Our target is a putative nickel-responsive regulator from an unclassified member of Candidatus Bathyarchaeota. The site is a largely hydrophobic surface of beta strands, bordered by a helix and loops.

Here is the target: MTVISVSLTPELLERLDEFVARSGYSSRSEALRLAVRDSLAQYSLQGRQRGSVMATVTIISATRQSESHAGVMDLRNGFESLIFSNMHIHIEEGYCIEIFLVKGEAEKIMFFISRAKAVHGVREVNYTLTPLDQ

And here is our starting design, a 93-residue minibinder: MSSSDNDSKMEVKRKGDKLIITIKAKSERSVLMAAISVAELSKIIPVKRIKIKAEDLSPRLKKVAKKLGLDKEYRGKDVPKELPKRILEYLKQ

Structure prediction before any mutation:
């Protein structure tokens, strides 16, 4: 058995504890282990889709986080060849939304999504994948 | 290499149970991206009504926006069904 330490923001830890309480998991460790397992399984399965794929990737971050804006721009610059278009949306309720329309191989798109989730200050990344038949 | 000609911004204001979305774009790609963005926003922000205004568009781009349904008001629940259909239809021409 291997033990590791992770750093979570206080907000994320509170959300994790609420999830553990509501889901019936026995501990934080159980919830995290299963989440990691499920993320790895989903990443592998979606990355194996054949052919060219189009995806809409929605990145939600806090409005007042200049680091998250810079990180999202660095993400955009690092994946220019994948990005067909993007839209920046500022919402007065204190967060920004960046929407990317990306096209390419599923594995590269899943890598883009994983990098987006890792950007500091990003709260949520949602996506949909559509195999291209046109 | 030219600078990005797909720079566009979307202003979103929430007034009670209505979302007011104003789009400005200088290319067909940006108008299309605005349509996609409205569809995604409707999933994120649950409101009863969504009003879309397409301002400062050239006559050609106003025609594109109209085809994509970006010049009218919707019930919020109708947007996830209507805009994807218009987007797909636009892409097929």
């Amino acid at each position: 058995m291997t033990v590791i330490s992770v750093s979570l923001t206080p907000e994320l830890l509170e959300r994790l504890d609420e999830f553990v309480a509501r889901s019936g998991y026995s501990s934080r460790s159980e919830a995290l282990r299963l989440a990691v397992r499920d993320s790895l399984a989903q990443y592998s399965l979606q990355g194996r889709q054949r052919g060219s794929v189009m995806a809409t990737v929605t990145i939600i971050s806090a409005t007042r986080q200049s680091e998250s804006h810079a990180g999202v721009m660095d993400l955009r610059n690092g994946f220019e060849s994948l990005i067909f278009s993007n839209m920046h949306i500022h919402i007065e309720e204190g967060y920004c939304i960046e929407i990317f329309l990306v096209k390419g191989e599923a594995e590269k798109i899943m890598f883009f999504i994983s990098r987006a989730k890792a950007v500091h200050g990003v709260r949520e990344v949602n996506y949909t994948l559509t195999p291209l038949d046109q | 290499m030219s600078s990005s000609d797909n720079d566009s911004k979307m202003e979103v204001k929430r007034k009670g149970d209505k979302l007011i979305i104003t789009i400005k774009a200088k290319s067909e790609r940006s108008v299309l991206m605005a349509a996609i963005s409205v569809a995604e926003l409707s999933k994120i922000i649950p409101v009863k009504r969504i009003k879309i205004k397409a301002e400062d568009l050239s006559p050609r781009l106003k025609k594109v926006a109209k085809k994509l349904g970006l010049d009218k008001e919707y019930r919020g629940k109708d947007v996830p069904k209507e805009l994807p259909k218009r987007i797909l239809e636009y892409l097929k021409q």

All structures and binding effects here are computed, so experiments might tell a different story. Each step changes the best design so far, which we call the incumbent, and is judged against it. Changes carry forward only when the step improves on it.

## Step 1: M33F

We begin on the binder's first helix, where M33 rests on target S85, N86, M87 and I99. With M33F, the binder is predicted to bind less tightly. No reliable placement emerges; perhaps the rigid ring fits this arrangement less easily than flexible methionine.

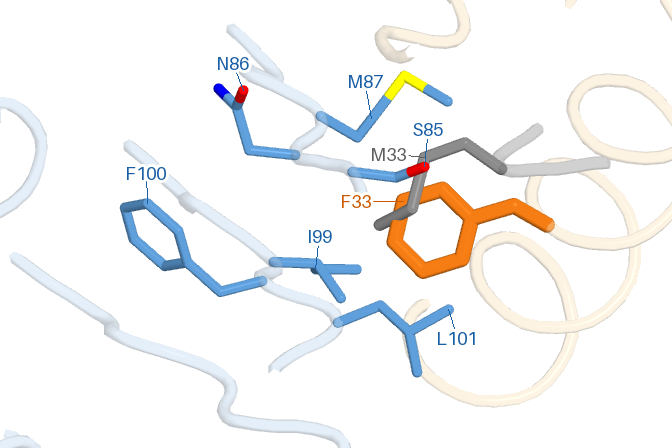
M33F near target M87 and I99, with the old side chain gray, the new one orange and target residues blue. The close-ups each come from a single predicted structure, whose polar contacts are dashed; the description keeps to bonds found in a majority of the models.

## Step 2: K9E, M33W, L88Y

Alongside M33, we change binder K9, which grazes target M87 and H88, and L88, which has no lasting contact. When these changes are introduced, the predicted complex is weaker. Its geometry is uncertain. Tryptophan may be too bulky, but we cannot separate the changes.

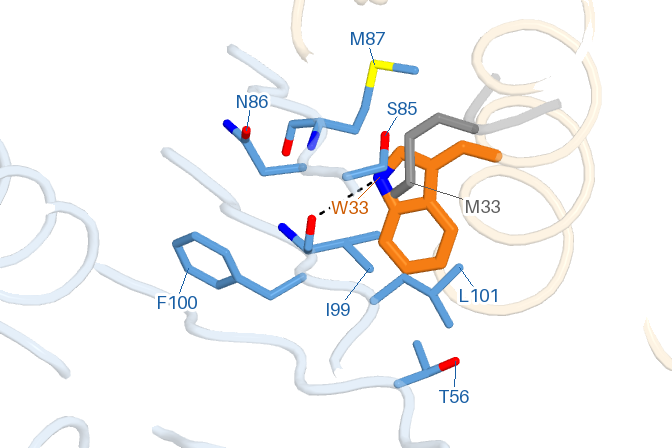
M33W beside target M87, I99 and L101.

## Step 3: N6Q, M33F, L91P

Phenylalanine again replaces M33, now with changes at binder loop residues N6 and L91, neither steadily touching the target. After these changes, the binder is expected to bind tighter, and becomes the incumbent.

The binder shifts, and F33 keeps methionine's partners while adding target F100 and L101. Binder L32 and I45 gain target L132 and I91, respectively, while binder S8, R29 and E40 lose some packing. Since M33F alone lost, the loop changes may help accommodate the ring, though neither makes a steady contact that would explain how.

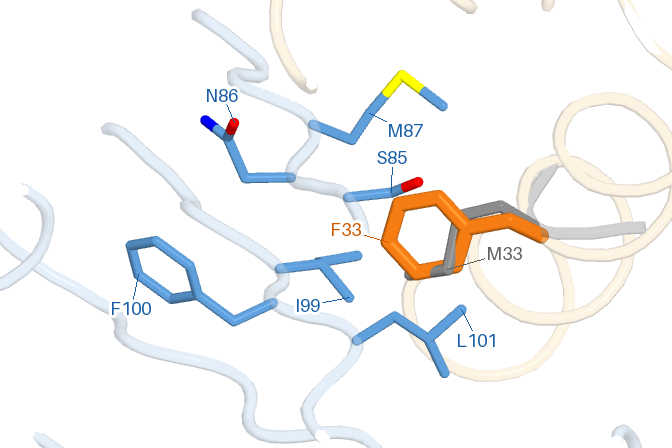
M33F by target F100 and L101, with the old binder overlaid on the new pose.

## Step 4: F33Y

Binder F33 now spans target S85 to M87 and I99 to L101. With F33Y, predicted binding is far weaker. The binder has no dependable position, suggesting that tyrosine's added hydroxyl is crowded or costly to bury.

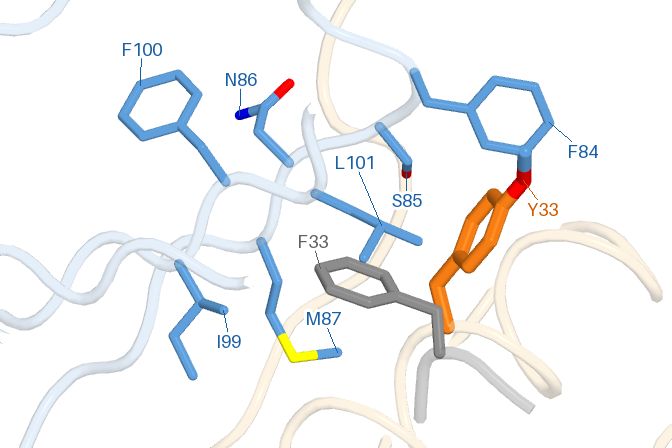
F33Y among target S85, M87 and L101.

## Step 5: E40F

Further along the helix, binder E40 brushes target T56, T58, I99 and T128. When E40F is introduced, the modelled complex is weaker. Its arrangement is unclear; a large ring may suit this threonine-rich patch poorly.

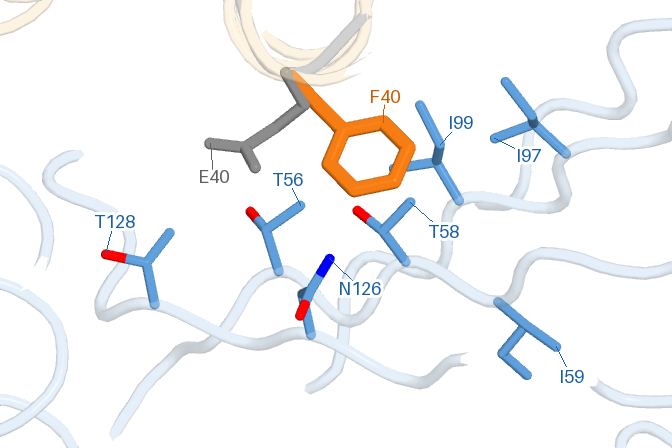
E40F overlaid on the earlier pose, near target T56, T58 and T128.

## Step 6: D5L, M10V, F33Q

Binder D5 has no regular partner, M10 on the first strand lies against target M87 and I89, and binder F33 covers the central strands. After these changes, the binder is expected to bind much more loosely. It cannot be placed with confidence. Shortening M10 and making position 33 polar could both sacrifice hydrophobic packing.

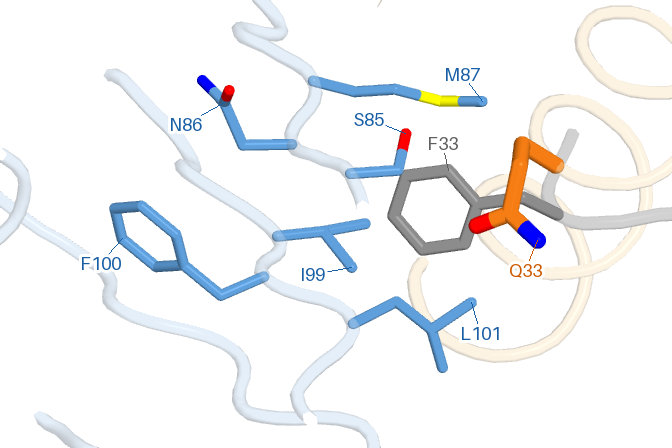
F33Q facing target M87, I99 and L101.

## Step 7: S37Q, L88T

Binder S37, on the first helix, skims target M87 and I99, while binder L88, on the third, now meets target P131. With both changes, computed binding is far weaker. No clear binding mode appears. Glutamine may crowd the interface, or threonine may lose leucine's packing.

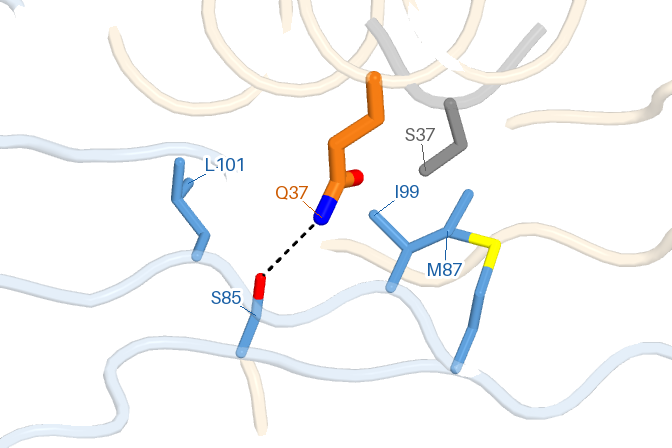
S37Q near target M87 and I99.

## Step 8: S4Q, L41M, P80N

Binder S4 lightly touches target F84 and S85, binder L41 sits against target I89, and binder P80 has no stable contact. When all three change, the predicted complex is weaker.

Q4 grazes target R76, M41 retains target I89, and binder S37 gains packing on target M87. But binder F33 loses target F100, and binder I36 loses target T56, which may outweigh the gain.

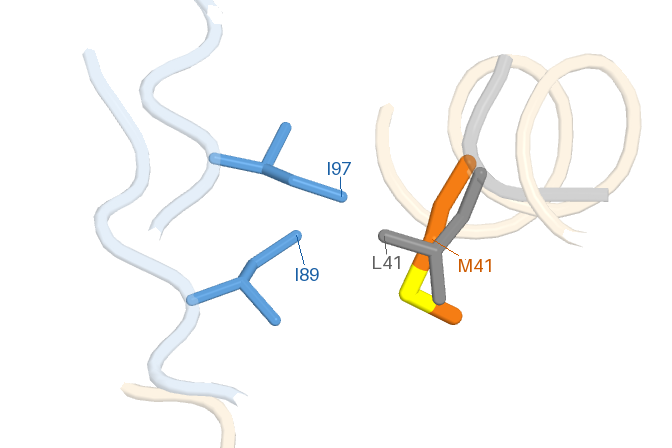
L41M beside target I89 and I97.

## Step 9: F33Y, I44V

Here we change the central F33 together with binder I44, a loop residue resting on target I60 and I97. Afterward, the binder is expected to bind far more loosely. Its placement is unresolved. F33Y alone was already very costly, so we learn little about valine.

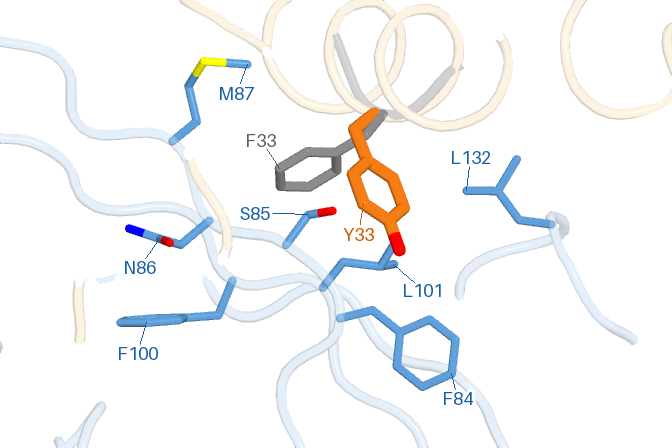
F33Y overlaid on the earlier pose, near target M87 and L101.

## Step 10: R14A

On the binder's first strand, R14 forms a salt bridge with target E93. With R14A, the binder is predicted to hold less tightly. Alanine only brushes target E92, so the lost charge pair is the likely cause.

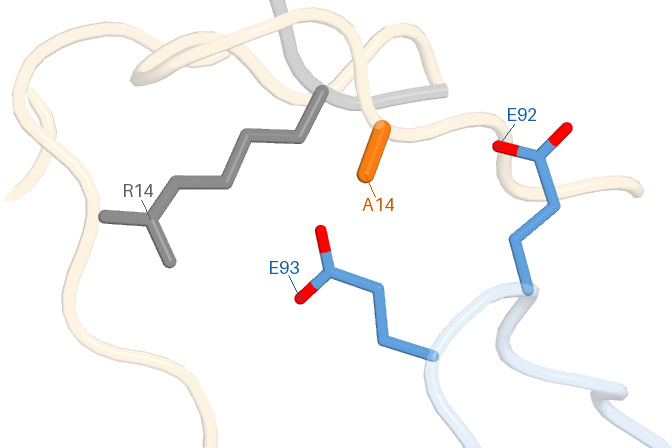
R14A opposite target E92 and E93.

## Step 11: E40L, K43W

Binder E40 skims the target's threonine patch, while K43, a helical turn away, has no consistent contact. When both are replaced, the modelled complex is much weaker. We get no trustworthy geometry, but added hydrophobic bulk again seems poorly suited here.

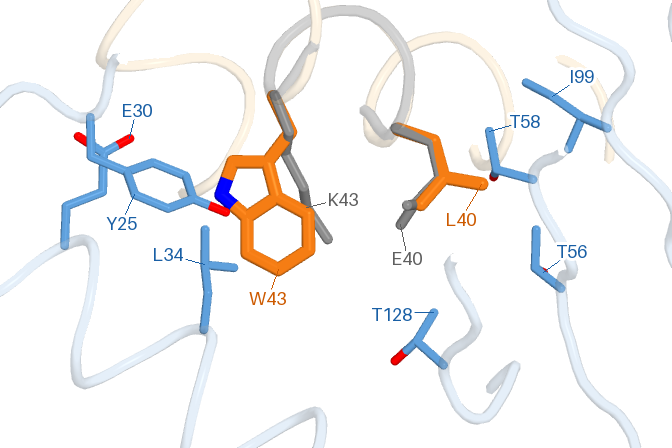
E40L and K43W overlaid on the earlier pose, with target Y25, T56 and T58.

## Step 12: K9Y, P80Y

Binder K9, on the first strand, just reaches target M87; binder P80, on the third helix, has no steady partner. After both become tyrosine, binding is expected to be looser.

The binder shifts. Y9 packs against target H88, which also forms a backbone hydrogen bond with binder M10, and binder D7 pairs with target R76. However, binder V12, L32 and I36 lose packing, probably costing more than the new contacts supply.

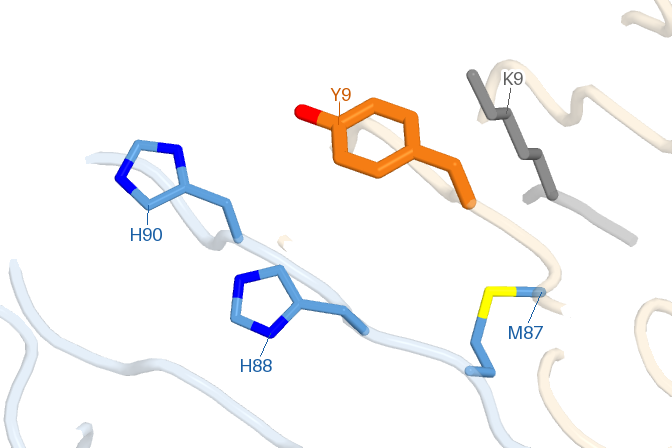
K9Y alongside target M87, H88 and H90.

## Step 13: R14E, F33H

These changes involve binder R14, the partner of target E93, and the central F33. With them, predicted binding is weaker. The structure is uncertain, but glutamate could repel E93, and histidine offers a smaller, more polar ring.

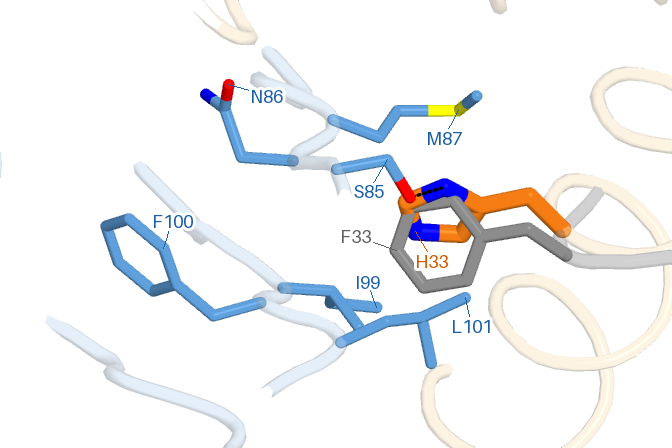
F33H near target M87, I99 and L101.

## Step 14: S8P

Binder S8, in the loop before the first strand, makes glancing contact with target M87. When S8P is introduced, the predicted complex is tighter, giving us a new incumbent.

Proline packs against M87 and the binder shifts. Its D7 now hydrogen-bonds to target S85, and its I36 reaches target T130. Proline plausibly supplies a nonpolar surface while stiffening the loop.

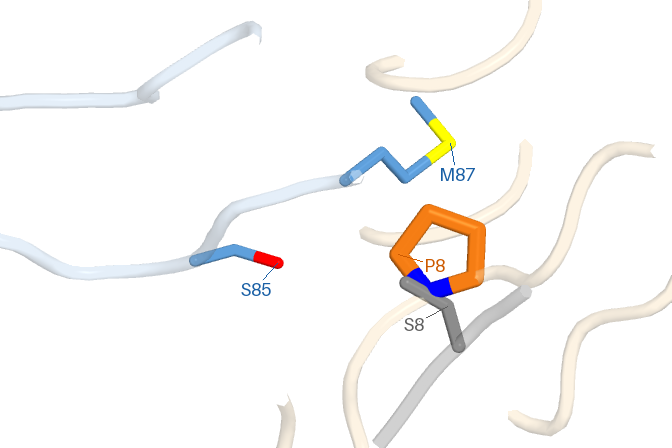
S8P beside target S85 and M87.

## Step 15: L32K, F33I

Binder L32 leans on target L132, next to binder F33 on the central strands. After both change, the binder is expected to bind much more loosely. No convincing placement remains. A charge against leucine, a branched side chain replacing the flat ring, or both could be responsible.

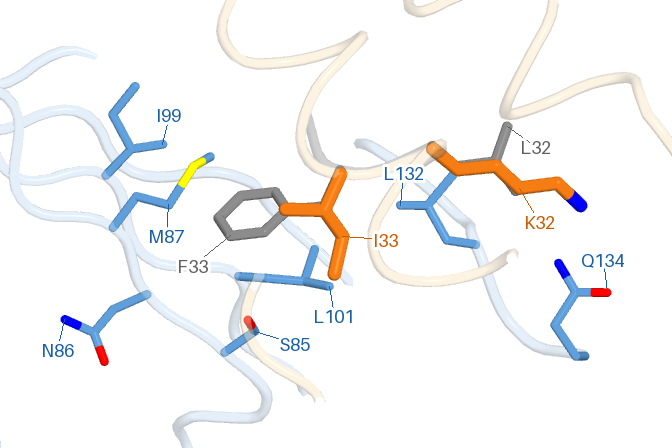
F33I and L32K overlaid on the earlier pose, near target M87, L101 and L132.

## Step 16: D7Y

Binder loop residue D7 touches and hydrogen-bonds to target S85. With D7Y, computed binding is far weaker. The new contacts are uncertain, but bulky, neutral tyrosine probably cannot reproduce aspartate's compact polar fit.

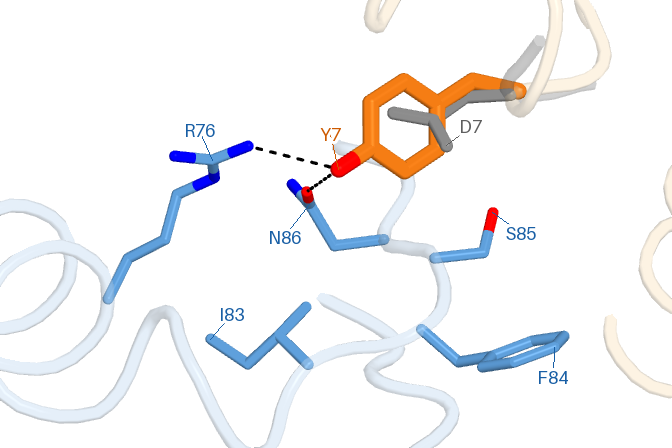
D7Y near target R76 and S85.

## Step 17: K62R, I87A

Binder K62, on the second helix, has no persistent contact, and I87, on the third, grazes target L132. When these changes are introduced, the modelled complex is tighter, and we keep both.

Neither residue gains a contact, but binder L88 gains packing on target T130 and P131. The smaller alanine may let its helix settle closer, although neither change was tried alone.

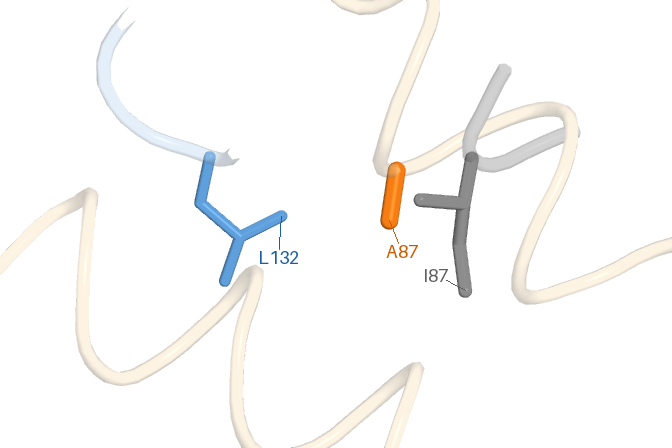
I87A next to target L132.

## What this target wants

The best design carries N6Q, S8P, M33F, K62R, I87A and L91P, and is predicted to bind far more tightly than the start.

Here is its sequence: MSSSDQDPKMEVKRKGDKLIITIKAKSERSVLFAAISVAELSKIIPVKRIKIKAEDLSPRLRKVAKKLGLDKEYRGKDVPKELPKRALEYPKQ

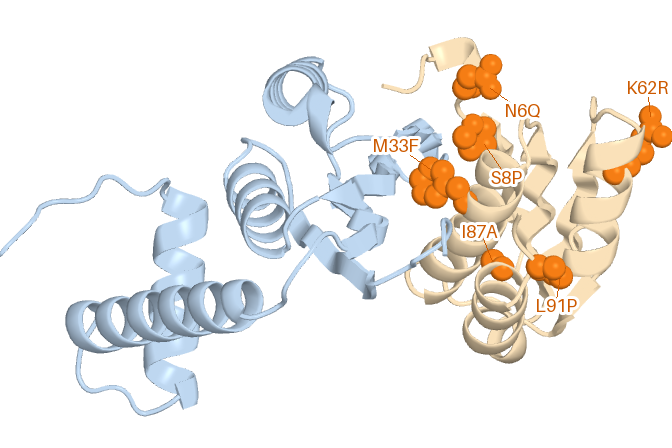
The final complex, with the target pale blue, the binder pale orange and changed side chains as orange spheres.

The predictions favor broad hydrophobic coverage of the target's strands. At the center, binder F33 lies across target M87, I99 and L101, though it succeeds only in company with N6Q and L91P. Binder M10, V12, L41, I44 and I45 cover the patch around target I89, I91 and I97, while binder L32, I36 and L88 hold the target's tail from T130 to L132.

At the edges, they favor proline at binder position 8, aspartate at 7 facing target S85 and R76, and arginine at 14, although its salt bridge is not among the final contacts.

They disfavor tyrosine at binder positions 7 and 33 and a large hydrophobic residue at 40. Other replacements for F33, lysine at 32 and glutamine at 37 also look unpromising, though these appear only in combinations. Above all, the predictions favor preserving the existing hydrophobic packing over trading it for new contacts at the rim.